Reading the interface of a minibinder against a DUF1797 protein

The target is a DUF1797 domain-containing protein from Lactobacillaceae, possibly a single domain of it. Its binding site is largely helical and mixes hydrophobic side chains with acidic ones.

Target sequence: MTKSKLMGILNRLIAMLEDESGVEQNRRFEKDGNVACQVTLSQDKETWQLEEYQNNETFSFDDVDLVAIEVYDLLFDN

Starting minibinder, 94 residues: NNLLSSASAASYLRSLEDVREALSSRGGKTVAEAVLEAVREAGVDEEVSDDALRELARVGAETFIEETGNTQSPSLIERRFYKLFRIAFEEMAA

This is the structural model for those sequences.
């Protein structure tokens, strides 16, 4: 089975959902050693925030798959 | 194929049915996990037209909304499915 880049991103985000510490989770994604975006999962695990560093824009999502797609675009779509 | 230009349409419809099945019985998998597996199983080997991607996105979003009861931003969900399918097919071509 060929390794999927989207699946790799998704697995990392799913780890945030599976964290049982009860605190807000965040993950930074890098491209070429620079932070391209930061993903934050709310404490109640209902809301995702995606901060795009190049554009200084923030988006909200209610589904991990939608976040993974946007991260994929930032890292691999030019 | 010159005989029938709808060969990609048949493959497209089969991918759609695989997506519906994957969504209905995905269990602990996310929608994206299920769709990626379904698209790989369909084995589409050529570039997929933008029209086909839009149709897949409409049906995928409709199925997702029906399964979850989620009606928040239907057009946003559809756009995300479009990108999901595009990525899935691009990775198949790689």
């Amino acid at each position: 089975m060929t390794k999927s880049k989207l699946m790799g991103i998704l697995n990392r985000l799913i780890a945030m959902l599976e964290d049982e510490s009860g605190v807000e989770q965040n993950r930074r994604f890098e491209k070429d050693g620079n932070v391209a975006c930061q993903v934050t999962l709310s404490q109640d695990k209902e809301t995702w925030q995606l901060e795009e560093y190049q554009n200084n824009e923030t988006f909200s999502f209610d589904d991990v798959d939608l976040v993974a797609i946007e991260v994929y675009d930032l890292l691999f779509d030019n | 194929n010159n005989l029938l230009s709808s060969a990609s349409a048949a493959s497209y419809l089969r991918s759609l049915e695989d997506v519906r099945e994957a969504l209905s019985s995905r269990g602990g998998k996310t929608v994206a996990e299920a769709v990626l597996e379904a698209v790989r199983e369909a084995g589409v080997d050529e570039e997929v037209s933008d029209d086909a991607l839009r149709e897949l996105a409409r049906v995928g979003a409709e199925t997702f909304i029906e399964e979850t009861g989620n009606t928040q931003s239907p057009s946003l969900i559809e756009r995300r499915f479009y990108k999901l399918f595009r990525i899935a097919f691009e990775e198949m071509a790689a």

Every structure and binding outcome here is computed rather than measured. Each candidate adds mutations to the running best, initially the starting design, and is compared with it. Target residues are always marked as such; all others are the binder's.

What's the verdict on Thr30 to His with Leu84 to Gln? Thr30, in a loop, hydrogen-bonds to target Asp65 and touches target Val64, while Leu84 in helix 4 rests on target Ile69. The prediction is strongly unfavourable, with no reliable bound arrangement. Losing a short hydrogen-bonding side chain or making a hydrophobic contact polar could be responsible.

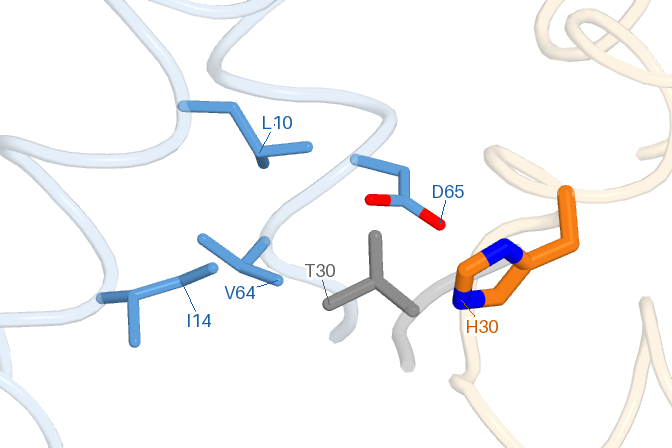
Thr30 to His, laid onto the earlier pose, with the old side chain gray, the new one orange and target Leu10, Ile14, Val64 and Asp65 blue. Dashes in these pictures mark polar contacts in a single prediction; the discussion ignores those that don't recur across predictions.

How do Phe64 to Tyr and Glu91 to Gln alter recognition? Phe64 in helix 3 grazes target Asp63; Glu91 in helix 4 hydrogen-bonds to target Ser4 and the backbone of target Lys5 and Leu6. Predicted recognition worsens sharply, and the binder's placement becomes uncertain. A neutral amide may suit the start of that target helix less than a carboxylate does, though the tyrosine could also matter.

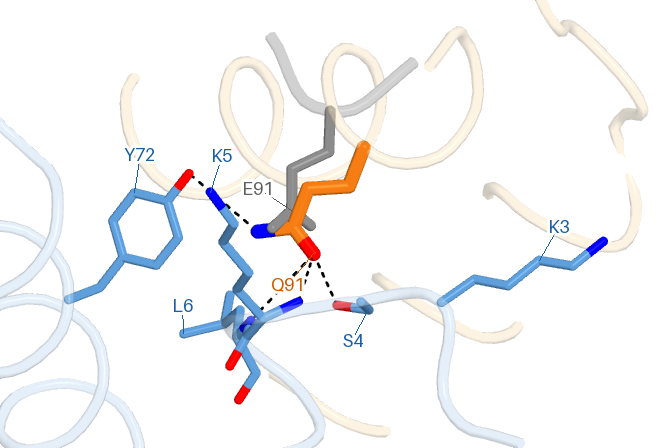
Glu91 to Gln beside target Ser4, Lys5 and Leu6.

Are Ala32 to Val and Asn70 to Ser a gain, a loss or a wash? Ala32 in helix 2 touches target Leu10 and Asp65, and loop residue Asn70 hydrogen-bonds to target Asp62. A predicted gain, so both carry forward. Val32 keeps a backbone hydrogen bond to target Asp65 and now reaches target Leu6 and Ile69, while Ser70 preserves the loop's bond. Fuller hydrophobic packing is a plausible contributor.

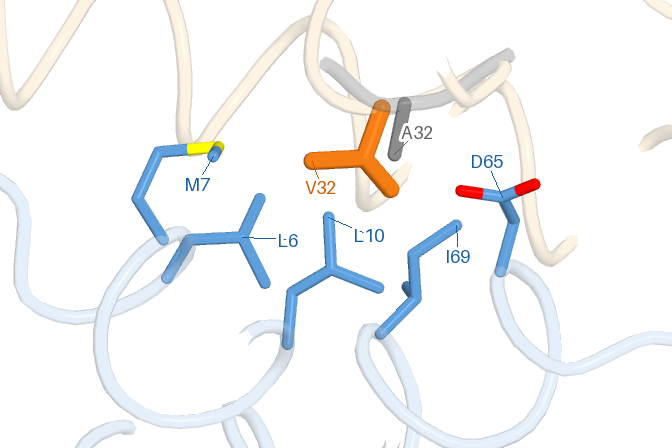
Ala32 to Val among target Leu6, Leu10, Asp65 and Ile69.

Would Ser70 to Arg and Leu76 to Ser strengthen the grip? Ser70 bonds to target Asp62, and Leu76 in helix 4 brushes target Phe61. No, the modelled grip weakens. Neither new residue makes lasting contact, and Phe64 leaves target Asp63 and Leu66. A nearby acid evidently does not guarantee arginine a partner.

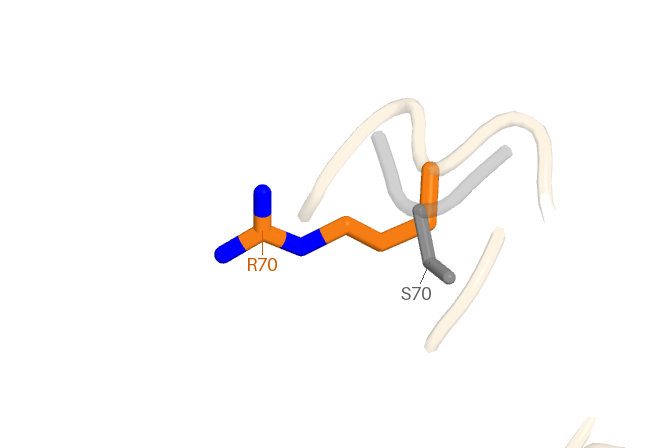
Ser70 to Arg, with the old binder laid onto the new pose.

What happens to affinity with Thr30 to Leu and Gln72 to Arg? Thr30 bonds to target Asp65, while loop residue Gln72 lies against target Phe61 and bonds to the backbone of target Ser60 and Asp62. Predicted affinity falls steeply, leaving no convincing complex. Leucine lacks threonine's hydroxyl, and arginine may not reproduce glutamine's bonding geometry.

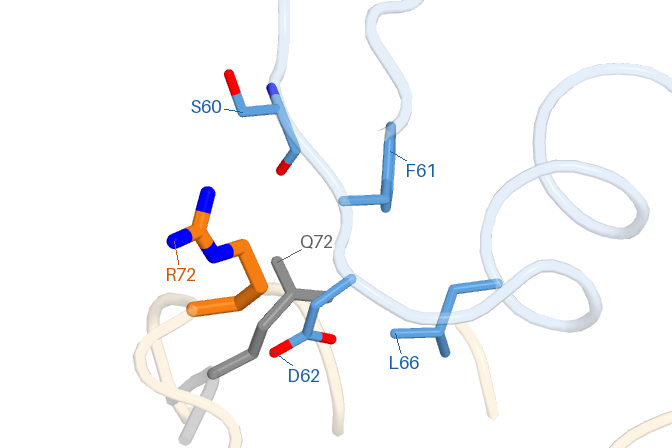
Gln72 to Arg near target Ser60, Phe61, Asp62 and Leu66.

Does the candidate with Val32 to Ala and Gln72 to Glu lose affinity? Val32 touches target Leu6, Leu10, Asp65 and Ile69, and Gln72 holds target Ser60 through Asp62. Yes, predicted affinity is lost. Ala32 no longer reaches target Leu6 or Ile69, and Glu72 disengages, perhaps repelled by target Asp62.

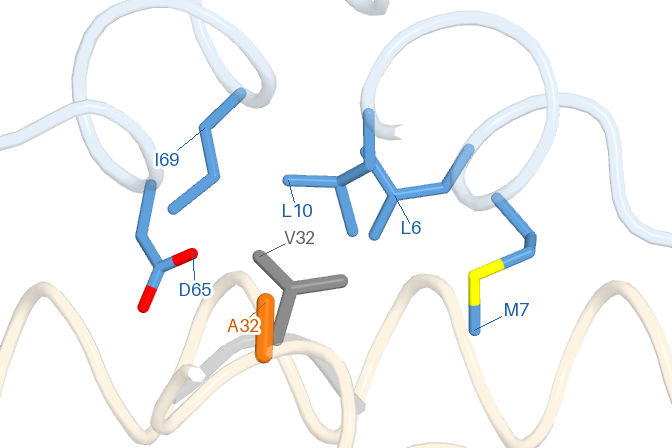
Val32 to Ala among target Leu6, Leu10, Asp65 and Ile69.

What's the verdict on Val32 to Arg with Gln72 to Phe? Again, the valine faces target Leu6 and Leu10, and the glutamine bonds to target backbone. Very unfavourable in the prediction, with no dependable docking. Arginine probably crowds a hydrophobic spot, and phenylalanine's ring cannot replace an amide's hydrogen bonds.

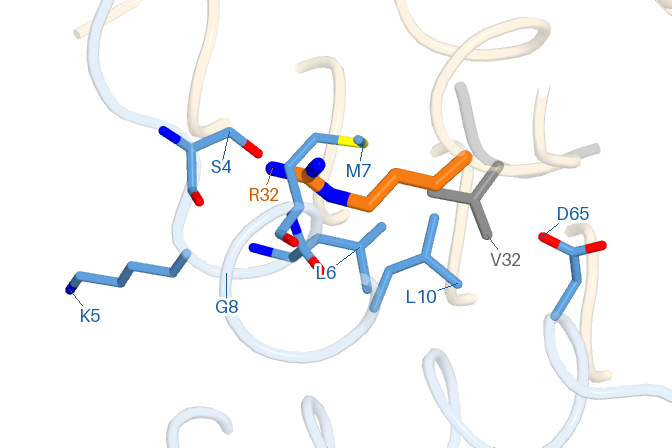
Val32 to Arg, laid onto the earlier pose, near target Leu6, Met7, Leu10 and Asp65.

How do Leu36 to Lys and Arg40 to Met alter recognition? In helix 2, Leu36 rests on target Met7 and Arg40 skims target Met1. Predicted recognition is about unchanged, and the running best stays. Met40 finds no stable partner, but Lys36 still meets target Met7, probably through the hydrocarbon part of its side chain.

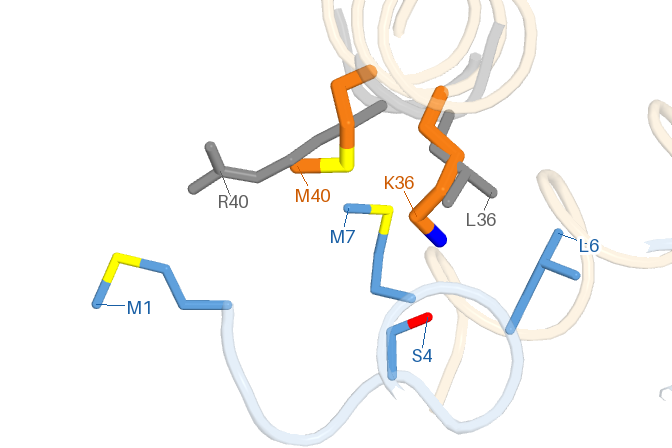
Leu36 to Lys and Arg40 to Met beside target Met1, Ser4, Leu6 and Met7.

Are Phe64 to Arg and Glu90 to Tyr a gain, a loss or a wash? Phe64 lies against target Asp63 and Leu66, and Glu90 in helix 4 grazes target Tyr72. A predicted loss. Tyr90 stays peripheral, while Arg64 forms a salt bridge with target Asp63 but leaves target Leu66. Ser70 and Thr71 also lose their bonds to target Asp62, so the new charge pair seems poor compensation.

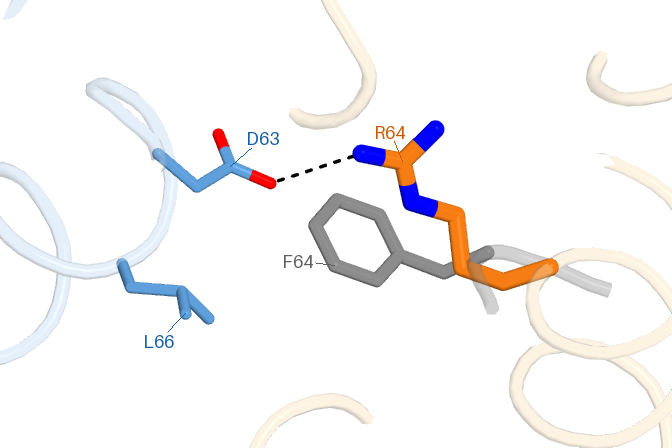
Phe64 to Arg beside target Asp63 and Leu66.

Would Thr71 to Lys and Leu84 to Phe strengthen the grip? Loop residue Thr71 bonds through its backbone to target Asp62, and Leu84 touches target Ile69. Yes, predicted binding strengthens, and both are kept. Lys71 retains the backbone bond, and Phe84 spans target Leu6 and Ile69, although Val32 leaves target Leu6. The ring may fill this patch better, and lysine may suit the acidic surroundings.

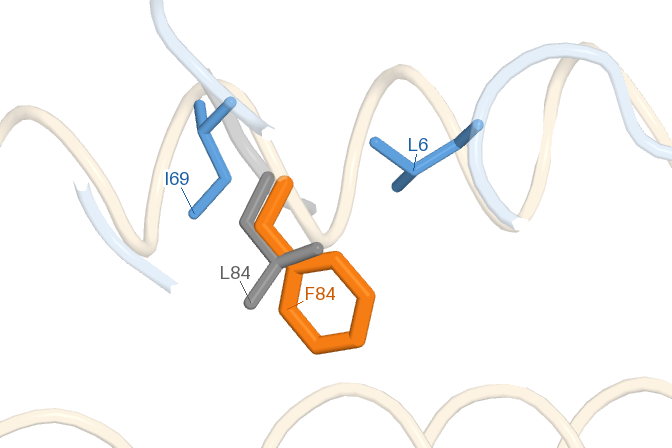
Leu84 to Phe beside target Leu6 and Ile69.

What happens to affinity with Glu33 to Asp and Lys71 to Glu? Glu33 in helix 2 lies along target Met7 and Leu10; Lys71 bonds to target Asp62. Computed affinity drops sharply, with no trustworthy placement. Aspartate may be too short to pack, and Glu71 may be repelled by the target's acids.

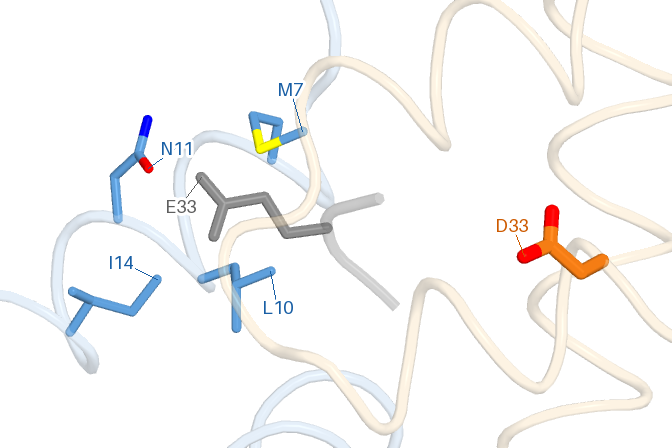
Glu33 to Asp, laid onto the earlier pose, near target Met7, Leu10, Asn11 and Ile14.

Does the candidate with Val32 to His and Ser70 to Arg lose affinity? Val32 sits against target Asp65, and Ser70 bonds to target Asp62. Yes, a large loss is predicted, and the complex is poorly defined. Both replacements may be too bulky for these close approaches.

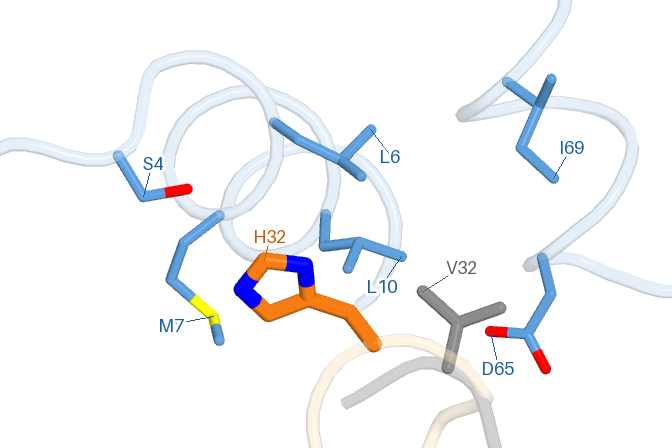
Val32 to His among target Leu6, Leu10, Asp65 and Ile69.

What's the verdict on Arg40 to Tyr with Leu76 to Met? Arg40 now touches target Ser4, while Leu76 has no regular partner. Neutral: predicted binding is about the same, and neither is kept. Tyr40 meets target Met1 and Ser4, and Met76 brushes target Leu66, but these edge contacts appear to add little.

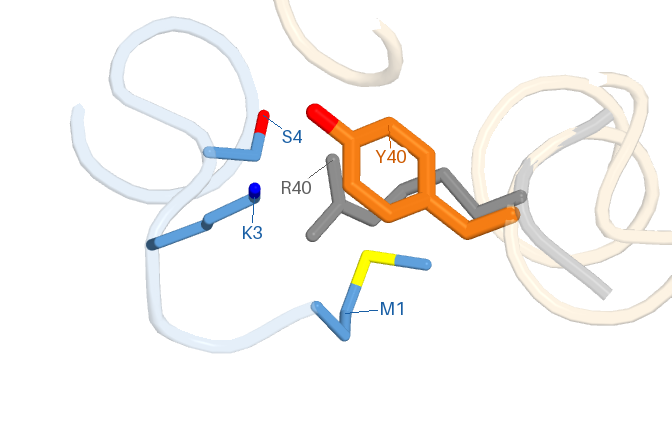
Arg40 to Tyr near target Met1, Lys3 and Ser4.

How do Arg40 to Glu and Lys71 to Ser alter recognition? Arg40 touches target Ser4, and Lys71's backbone bonds to target Asp62. Modelled recognition worsens greatly. Ser71 keeps that bond, but Glu40 disengages, and Leu36, Ile87 and Glu91 lose contacts with target Leu6. Both mutations make the binder more negative, which may disfavour an acidic target.

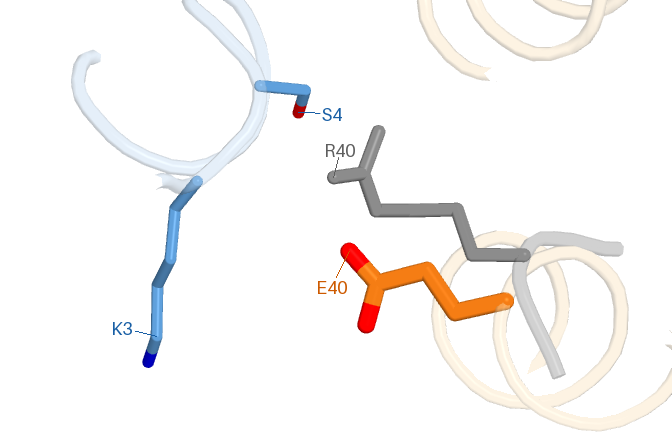
Arg40 to Glu near target Lys3 and Ser4.

Are Ile87 to Thr and Glu91 to Asp a gain, a loss or a wash? Ile87 in helix 4 touches target Leu6 and Tyr72, and Glu91 bonds to target Ser4, Lys5 and Leu6. A heavy predicted loss. Thr87 keeps only target Tyr72, and Asp91 loses the hydrogen bonds. Since aspartate retains the charge, reach probably matters too.

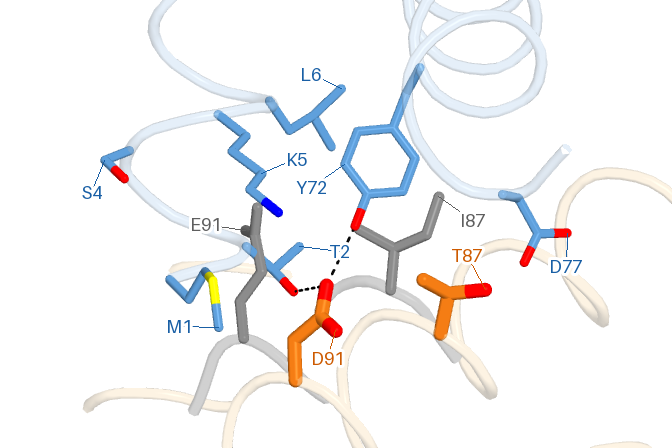
Glu91 to Asp and Ile87 to Thr near target Ser4, Lys5, Leu6 and Tyr72.

Would Arg80 to Ala and Met92 to Ala strengthen the grip? In helix 4, Arg80 touches target Leu66 and Ile69 and forms a salt bridge with target Glu70; Met92 has no consistent contact. Yes, predicted binding strengthens, and both carry forward. Ala80 touches only target Ile69, Ala92 stays unengaged, and Glu37 gains target Met7. These contacts do not readily explain the improvement.

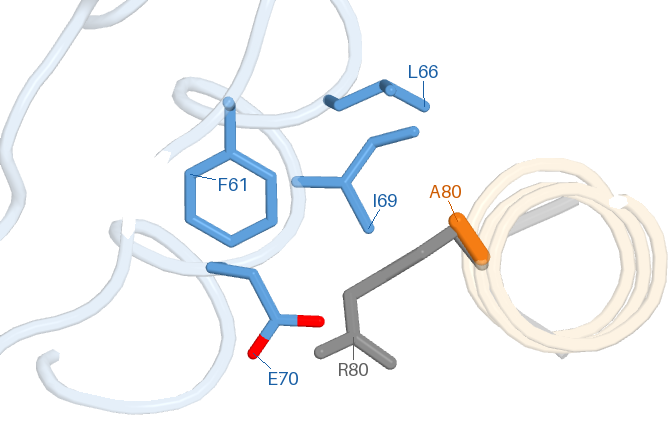
Arg80 to Ala near target Phe61, Leu66, Ile69 and Glu70.

What happens to affinity with Phe84 to Tyr and Glu91 to Leu? Phe84 spans target Leu6 and Ile69, and Glu91 bonds to target Ser4 through Leu6. Expected affinity falls a long way. Tyr84 keeps the packing and bonds to the backbone of target Asp65, but Thr30 and Val32 lose their bonds to that residue. Leu91 merely grazes target Thr2 and Lys3. Either disruption could explain the fall.

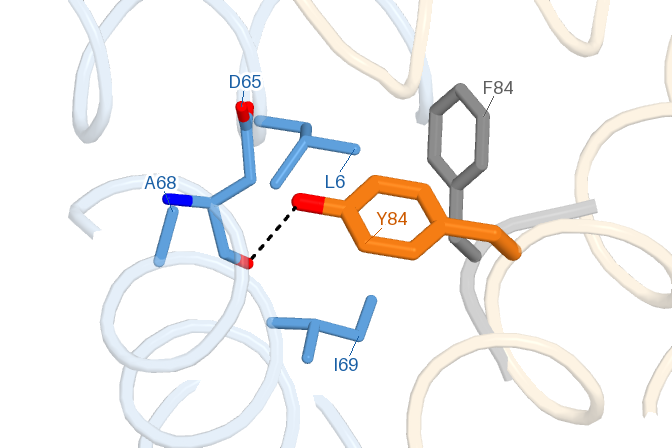
Phe84 to Tyr among target Leu6, Asp65, Ala68 and Ile69.

Does the candidate with Ile87 to Leu and Glu91 to Leu lose affinity? Ile87 contacts target Leu6 and Tyr72, next to Glu91's bonds with target Ser4 through Leu6. Yes, predicted affinity is far lower. Leu87 keeps both partners, whereas Leu91 only skims target Ser4, making the missing hydrogen bonds the likelier cause.

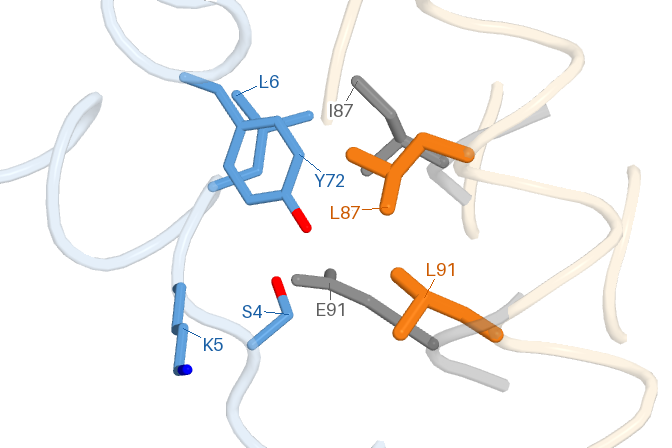
Glu91 to Leu and Ile87 to Leu beside target Ser4, Lys5, Leu6 and Tyr72.

The best design overall combines Ala32 to Val, Asn70 to Ser, Thr71 to Lys, Arg80 to Ala, Leu84 to Phe and Met92 to Ala. It is predicted to bind far better than the start, with a confidently modelled interface.

Final sequence: NNLLSSASAASYLRSLEDVREALSSRGGKTVVEAVLEAVREAGVDEEVSDDALRELARVGAETFIEETGSKQSPSLIERAFYKFFRIAFEEAAA

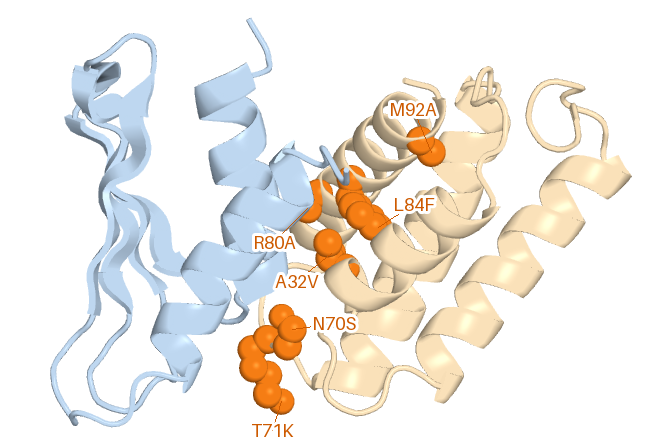
The final complex, with the target pale blue, the binder pale orange and side chains that differ from the start as orange spheres.

Because mutations come in pairs, single-position preferences remain inferences. The predictions favour three polar anchors: Glu91 reaching target Ser4 through Leu6, Thr30 and the backbone of Val31 and Val32 holding target Asp65, and Ser70, Lys71 and Gln72 engaging target Asp62. Between them, they favour a compact valine at 32 and hydrophobic bulk at Phe64, Phe84 and Ile87, covering target Leu6, Leu66, Ile69 and Tyr72. Lys83 and Arg86 pair with target acids, although neither is varied.

Position 36 appears to tolerate lysine, 40 methionine or tyrosine, and 76 methionine, while 80 can do without its salt bridge. The predictions argue against shortening or neutralising Glu91, replacing Thr30 or Gln72, putting large side chains at 32 or 70, and adding negative charge at 40, 71 or 72.